# Shaping a minibinder for a sulfur carrier protein

The target is the molybdopterin synthase sulfur carrier subunit from Bacteroidota.

Target sequence: MEVKVIAFGKVAEITGKEFSVTASDTDTLKEQLAVQFPQLADMKFAVALNKRVTEENRVLSNNDTVALMPPYSGG

Starting binder: SQEQREELEGFIPFLQRKAEELDAKHGGKKSKKYRRALRRFLKNINDEDAMEAAQEAAGDAMMLLQKYGILPDSFQ

Modelled complex:
Amino acid sequence: MEVKVIAFGKVAEITGKEFSVTASDTDTLKEQLAVQFPQLADMKFAVALNKRVTEENRVLSNNDTVALMPPYSGG
Amino acid sequence: SQEQREELEGFIPFLQRKAEELDAKHGGKKSKKYRRALRRFLKNINDEDAMEAAQEAAGDAMMLLQKYGILPDSFQ
Repeated sequence: MEVKVIAFGKVAEITGKEFSVTASDTDTLKEQLAVQFPQLADMKFAVALNKRVTEENRVLSNNDTVALMPPYSGG
Repeated sequence: SQEQREELEGFIPFLQRKAEELDAKHGGKKSKKYRRALRRFLKNINDEDAMEAAQEAAGDAMMLLQKYGILPDSFQ
């Protein structure tokens, strides 16, 4: 499934603010990003699927939008 | 952009719900910092020229949730 990712804060600095990814579910999406961008492997961030934060794994569909919100420290 | 702001707005219910959880679990002192960050987020998210400040405030709120052990382990 091809989905749009919109990233914020430190995640966006690493990955870019907006990009597409192919993944079957939100857990797989996060794993793929951590492999492609090792700097993300130790970060925690909230995941929203279609503007709803999810704390559980969710199946992705084509044209879904996933938003990534990390903790952000001014230091 | 308007799309980035709309996606950021999707975090409002989550952050508001976490404020109530923090209040119930830890009382007022720990939640004071969190509510300040949440208030900054809500103020700035309504101003299209304050997008960076909104992101910073949301990130600060998230950092406090992580610090206080409220974020689930699945957020990695």

Every structure and verdict here comes from computation, with no affinity measured.

## The binder's tail

Is binding impaired by aspartate in place of the binder's Ser74, which hydrogen-bonds to target Lys30 and the backbone of target Glu55?

Prediction: No, it's preserved. Aspartate only grazes target Phe45 and Thr54, so the lost bonds seem dispensable. The starting design remains the current lead.

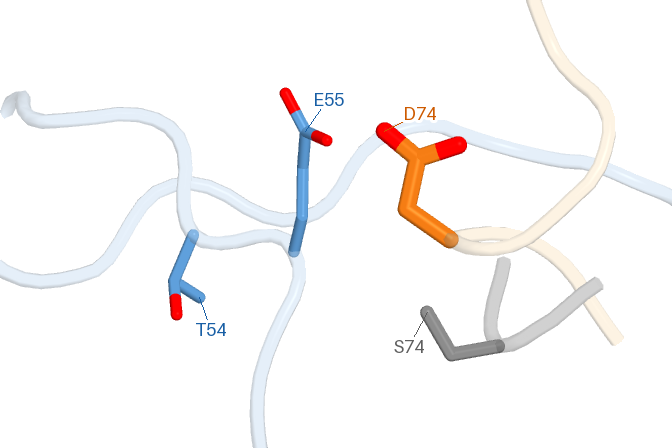
Aspartate in place of Ser74 near target Thr54 and Glu55, with the old side chain gray, the new one orange and target residues blue. In every panel, a dashed line is a polar contact in that particular model; the discussion ignores those that don't recur across predictions.

Phe75 rests on target Phe45, Ala46 and Glu55. Which way does binding move with asparagine in its place?

Prediction: Neither way. Asparagine settles against target Lys44, and binder Ser74 loses its bond to target Glu55. The tail apparently manages without this ring, and the current lead stays.

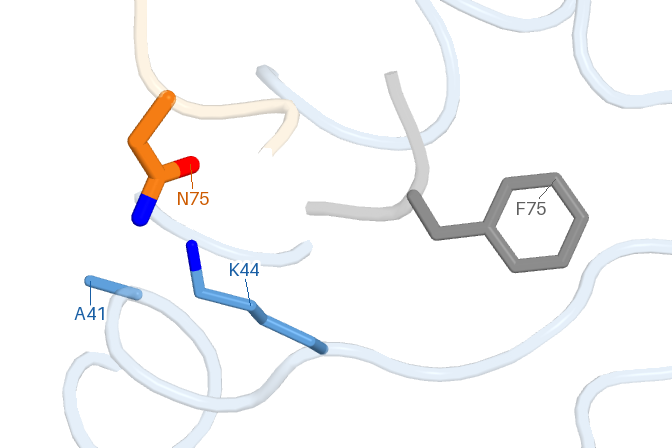
Asparagine in place of Phe75 near target Ala41 and Lys44, with the old binder overlaid on the new pose.

## Where the helices meet the target

In the binder's third helix, Gln55 touches target Phe8 and hydrogen-bonds to the backbone of Gly9. What is the consequence of asparagine in its place?

Prediction: Essentially unaltered binding. The shorter amide only brushes target Phe8 and Met69, suggesting glutamine's contacts add little. The replacement is not kept.

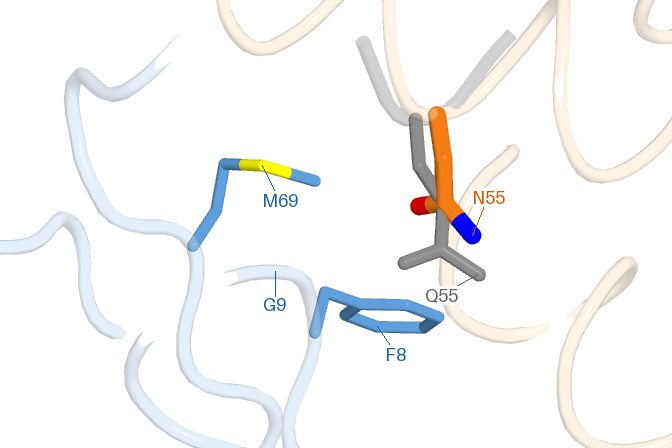
Asparagine in place of Gln55, with target Phe8, Gly9 and Met69.

One turn along, Gly59 forms a backbone-to-backbone hydrogen bond with target Tyr72. Is glutamine in its place a gain or a loss?

Prediction: Seemingly a gain. Glutamine keeps the bond and also lies against Tyr72, probably filling space that glycine leaves empty. Although binder Leu8 lets go of target Met69 and binder Gln55 loses its Gly9 bond, this candidate becomes the current lead.

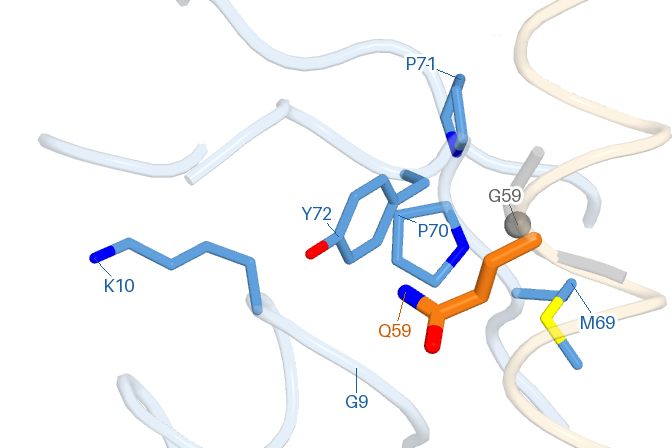
Glutamine in place of Gly59, with target Gly9, Lys10 and Met69 through Tyr72.

In the first helix, Glu7 lies against target Ile6, Lys51 and Thr65. Does glutamine in its place improve or worsen binding?

Prediction: It worsens it, so Glu7 stays. Glutamine touches the same residues, but binder Ala58 and Gln66 lose contact with target Met69 and Pro71, respectively. The two side chains are similar in shape, so negative charge near Lys51 may be what matters.

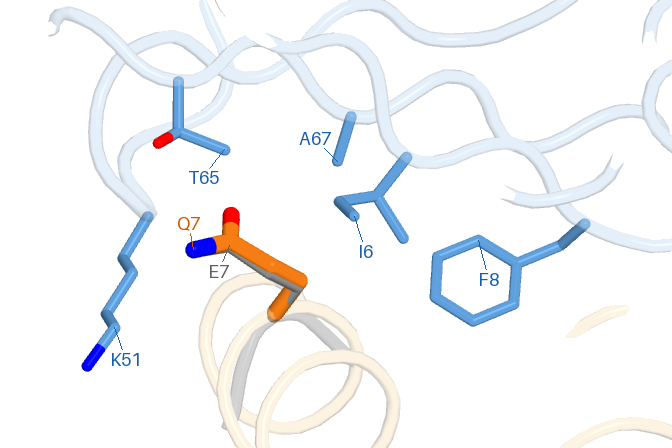
Glutamine in place of Glu7, with target Ile6, Phe8, Lys51, Thr65 and Ala67.

Arg17, in the same helix, has no lasting contact with the target. How would binding shift with tyrosine in its place?

Prediction: It would likely weaken sharply. The candidate finds no reliable pose and is dropped. The contacts don't explain why, though arginine might support the binder's own fold.

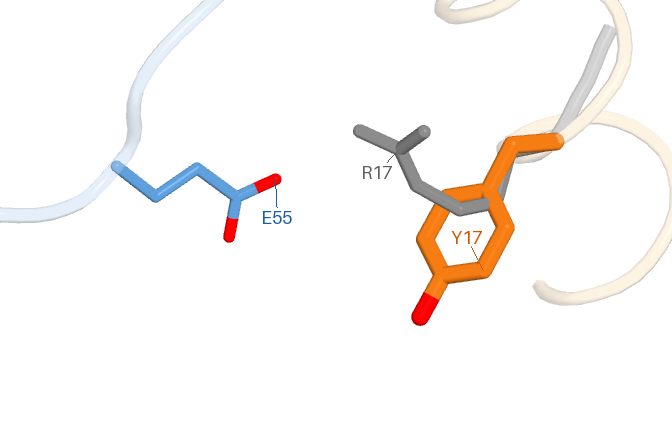
Tyrosine in place of Arg17 near target Glu55, with the variant overlaid on the earlier design's pose.

In the current lead, Gln55 simply rests on target Phe8. Is binding impaired by glutamate in its place?

Prediction: Not at all; it's enhanced, and this candidate becomes the current lead. Glutamate keeps the Phe8 contact, restores the Gly9 backbone bond and forms a salt bridge with target Lys17. Binder Gln4 also engages target Lys17 and Glu18, while binder Phe11 reaches Phe8. The new charge pair plausibly draws this edge of the interface together.

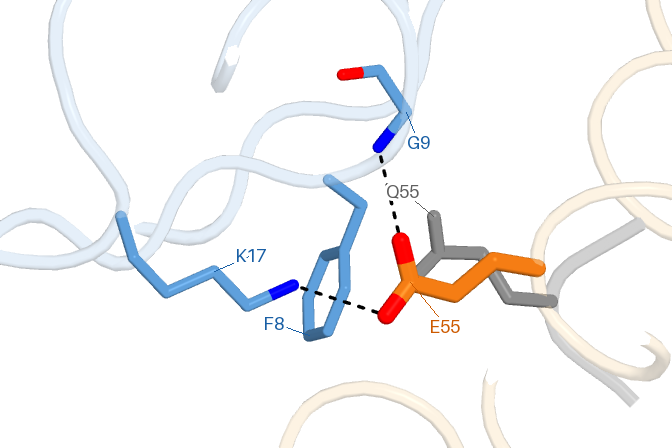
Glutamate in place of Gln55, with target Phe8, Gly9 and Lys17.

## The tail's tip and the first helix

The binder's terminal Gln76 leans on target Lys44. Which way does binding move with aspartate in its place?

Prediction: Downward, so glutamine stays. Aspartate merely skims target Lys30, binder Met62 leaves target Met69, and binder Ser74 loses its bond to target Glu55. The shorter side chain may hold the tail less well, even with lysines nearby to attract it.

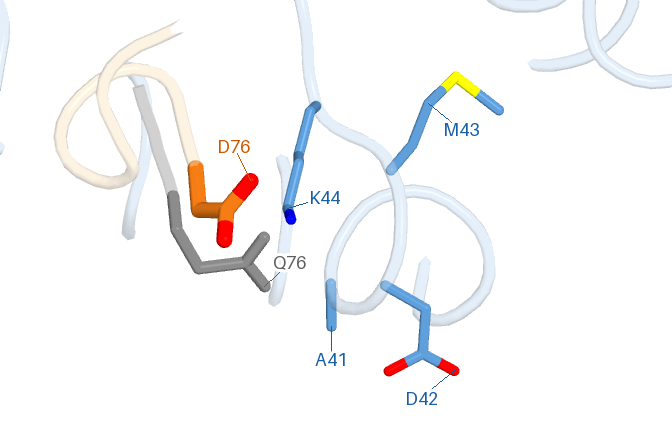
Aspartate in place of Gln76, with target Ala41 through Lys44.

Leu15, in the first helix, makes no consistent target contact. What is the consequence of phenylalanine in its place?

Prediction: Essentially unaltered binding. The ring doesn't engage the target either, which probably explains the indifference, though binder Met62 picks up target Phe45. The current lead stands.

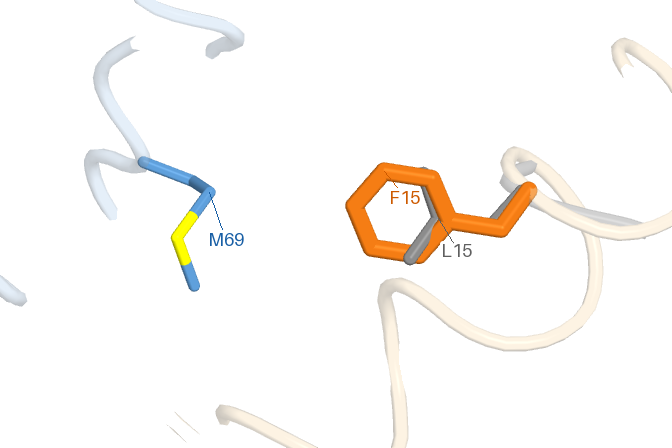
Phenylalanine in place of Leu15, with target Met69.

The binder's Leu8 sits against target Phe8. Is valine in its place a gain or a loss?

Prediction: Seemingly a loss, and it is discarded. Valine touches target Phe8 and Met69, and binder Gln59 also gains Met69. However, binder Phe11 leaves Phe8, and binder Glu55 and Gln59 both lose hold of target Gly9. The shorter, branched side chain may reseat the helices less favorably.

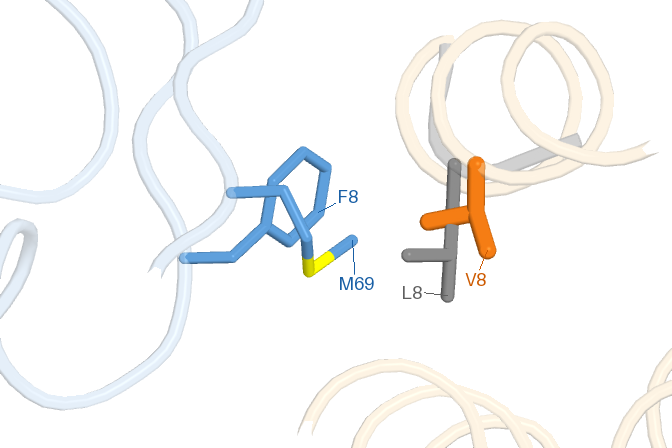
Valine in place of Leu8, with target Phe8 and Met69.

Does phenylalanine in place of Leu8, at that same contact with target Phe8, improve or worsen binding?

Prediction: It worsens it greatly, so leucine stays. The ring reaches target Phe8 and Met69, and binder Gln4 gains target Ile6, but binder Glu7 loses Phe8. With smaller and larger residues both faring worse, leucine's particular shape seems to matter.

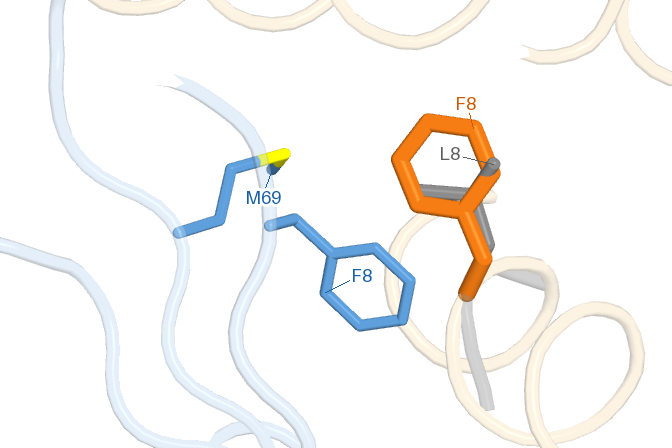
Phenylalanine in place of Leu8, with target Phe8 and Met69.

## The third helix and the target's loops

In the current lead, Gln59 touches target Gly9, Pro70 and Tyr72 and hydrogen-bonds to the backbones of Lys10 and Tyr72. How would binding shift with lysine in its place?

Prediction: It would likely weaken sharply, and the candidate is set aside. Lysine contacts only target Tyr72 and Ser73, with both bonds gone. Binder Gln4 and Phe11 lose contacts too. Lysine's side chain cannot accept a hydrogen bond as an amide can, and its charge may be unwelcome near target Lys10.

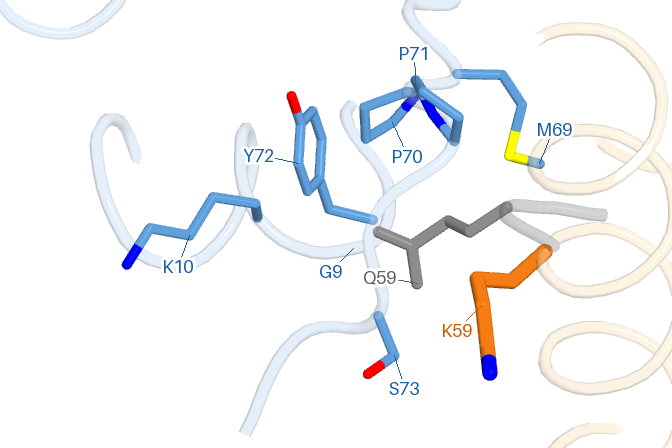
Lysine in place of Gln59, with target Gly9, Lys10 and Met69 through Ser73.

Is binding impaired by glycine in place of Gln59, the residue spanning those two target loops?

Prediction: Yes, impaired, so glutamine stays. Only the backbone bond to target Tyr72 survives. Restoring the original residue suggests that glutamine's side chain still earns its place alongside binder Glu55.

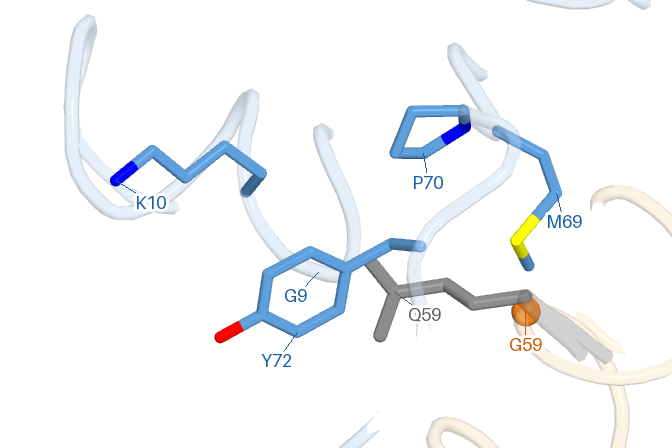
Glycine in place of Gln59, with target Gly9, Lys10, Met69, Pro70 and Tyr72.

The binder's Glu55 touches target Phe8, bonds to the Gly9 backbone and pairs with Lys17. Which way does binding move with threonine in its place?

Prediction: Downward, leaving the current lead unchanged. Threonine keeps only Phe8. Binder Gln4 releases target Lys17 and Glu18, and binder Gln59 leaves target Pro70. Threonine presumably lacks the reach and charge to secure this edge.

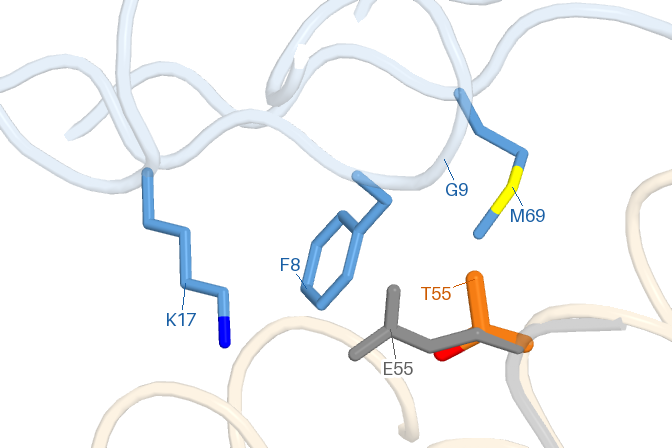
Threonine in place of Glu55, with target Phe8, Gly9, Lys17 and Met69.

## The first helix and the target's strands

What is the consequence of tyrosine in place of the binder's Leu8, which rests on target Phe8?

Prediction: Greatly reduced binding. No dependable pose emerges, and the candidate is dropped. As with phenylalanine, the ring may be too bulky here, and tyrosine adds a hydroxyl that is costly to bury.

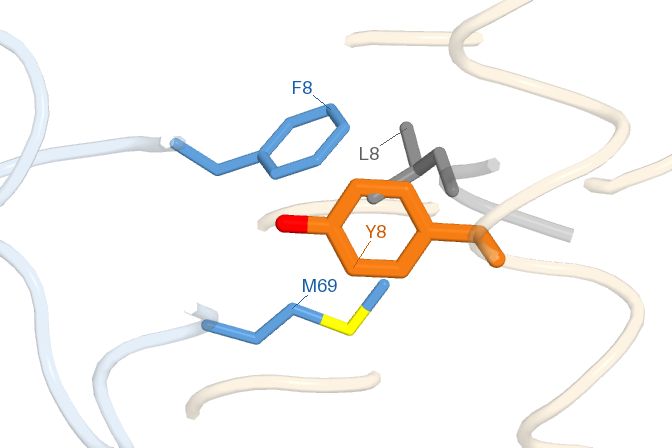
Tyrosine in place of Leu8, with target Phe8 and Met69.

The binder's Gly10 just grazes target Lys51 and Val53. Is lysine in its place a gain or a loss?

Prediction: Seemingly a large loss, so glycine stays. Lysine contacts target Ala48 and Lys51 and bonds to the Thr65 backbone, while binder Phe75 gains target Val53. But binder Glu6 loses its salt bridge to Lys51, and binder Glu7 loses that contact too. A long, positive side chain probably crowds or repels Lys51 away from these partners.

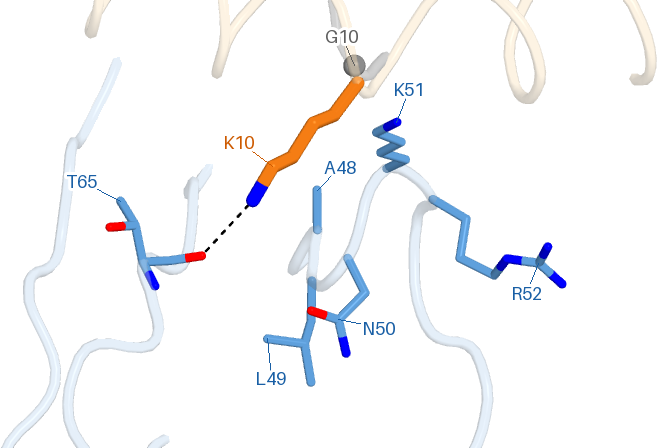
Lysine in place of Gly10, with target Ala48 through Arg52 and Thr65.

## What this target wants

The best design carries glutamate in place of Gln55 and glutamine in place of Gly59. It is predicted to bind far better than the start, with a confidently modelled interface.

Final binder: SQEQREELEGFIPFLQRKAEELDAKHGGKKSKKYRRALRRFLKNINDEDAMEAAEEAAQDAMMLLQKYGILPDSFQ

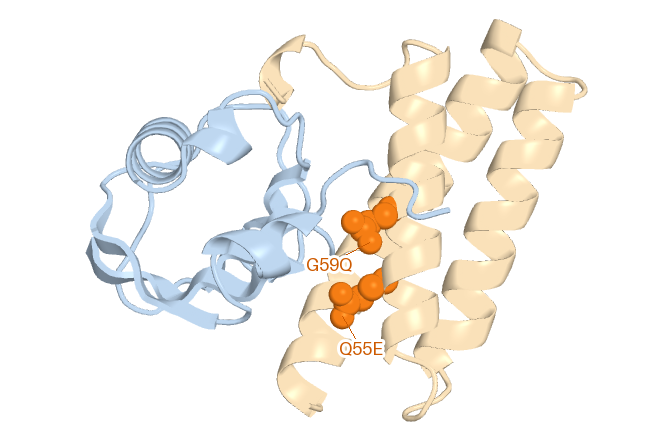
The final complex, with the target pale blue, the binder pale orange and the side chains that differ from the start as orange spheres.

The predictions favor a hydrophobic center with well-placed polar edges. Binder Phe11 and Met62, neither varied here, cover the target surface around Ala46 and Met69. Next to target Phe8, leucine at binder position 8 is preferred to valine and, by a wide margin, to either aromatic tried.

On the third helix, they favor glutamate at 55 to reach target Lys17 and the Gly9 backbone, and glutamine at 59 to link the Lys10 and Tyr72 loops. Near target Lys51, they favor keeping binder Glu7, the Glu6 salt bridge and glycine at 10.

Binder positions 15, 74 and 75 tolerate the replacements tried. The predictions argue against lysine at 10 or 59, glycine at 59, threonine at 55, aspartate at 76 and tyrosine at 17, even though Arg17 has no lasting target contact.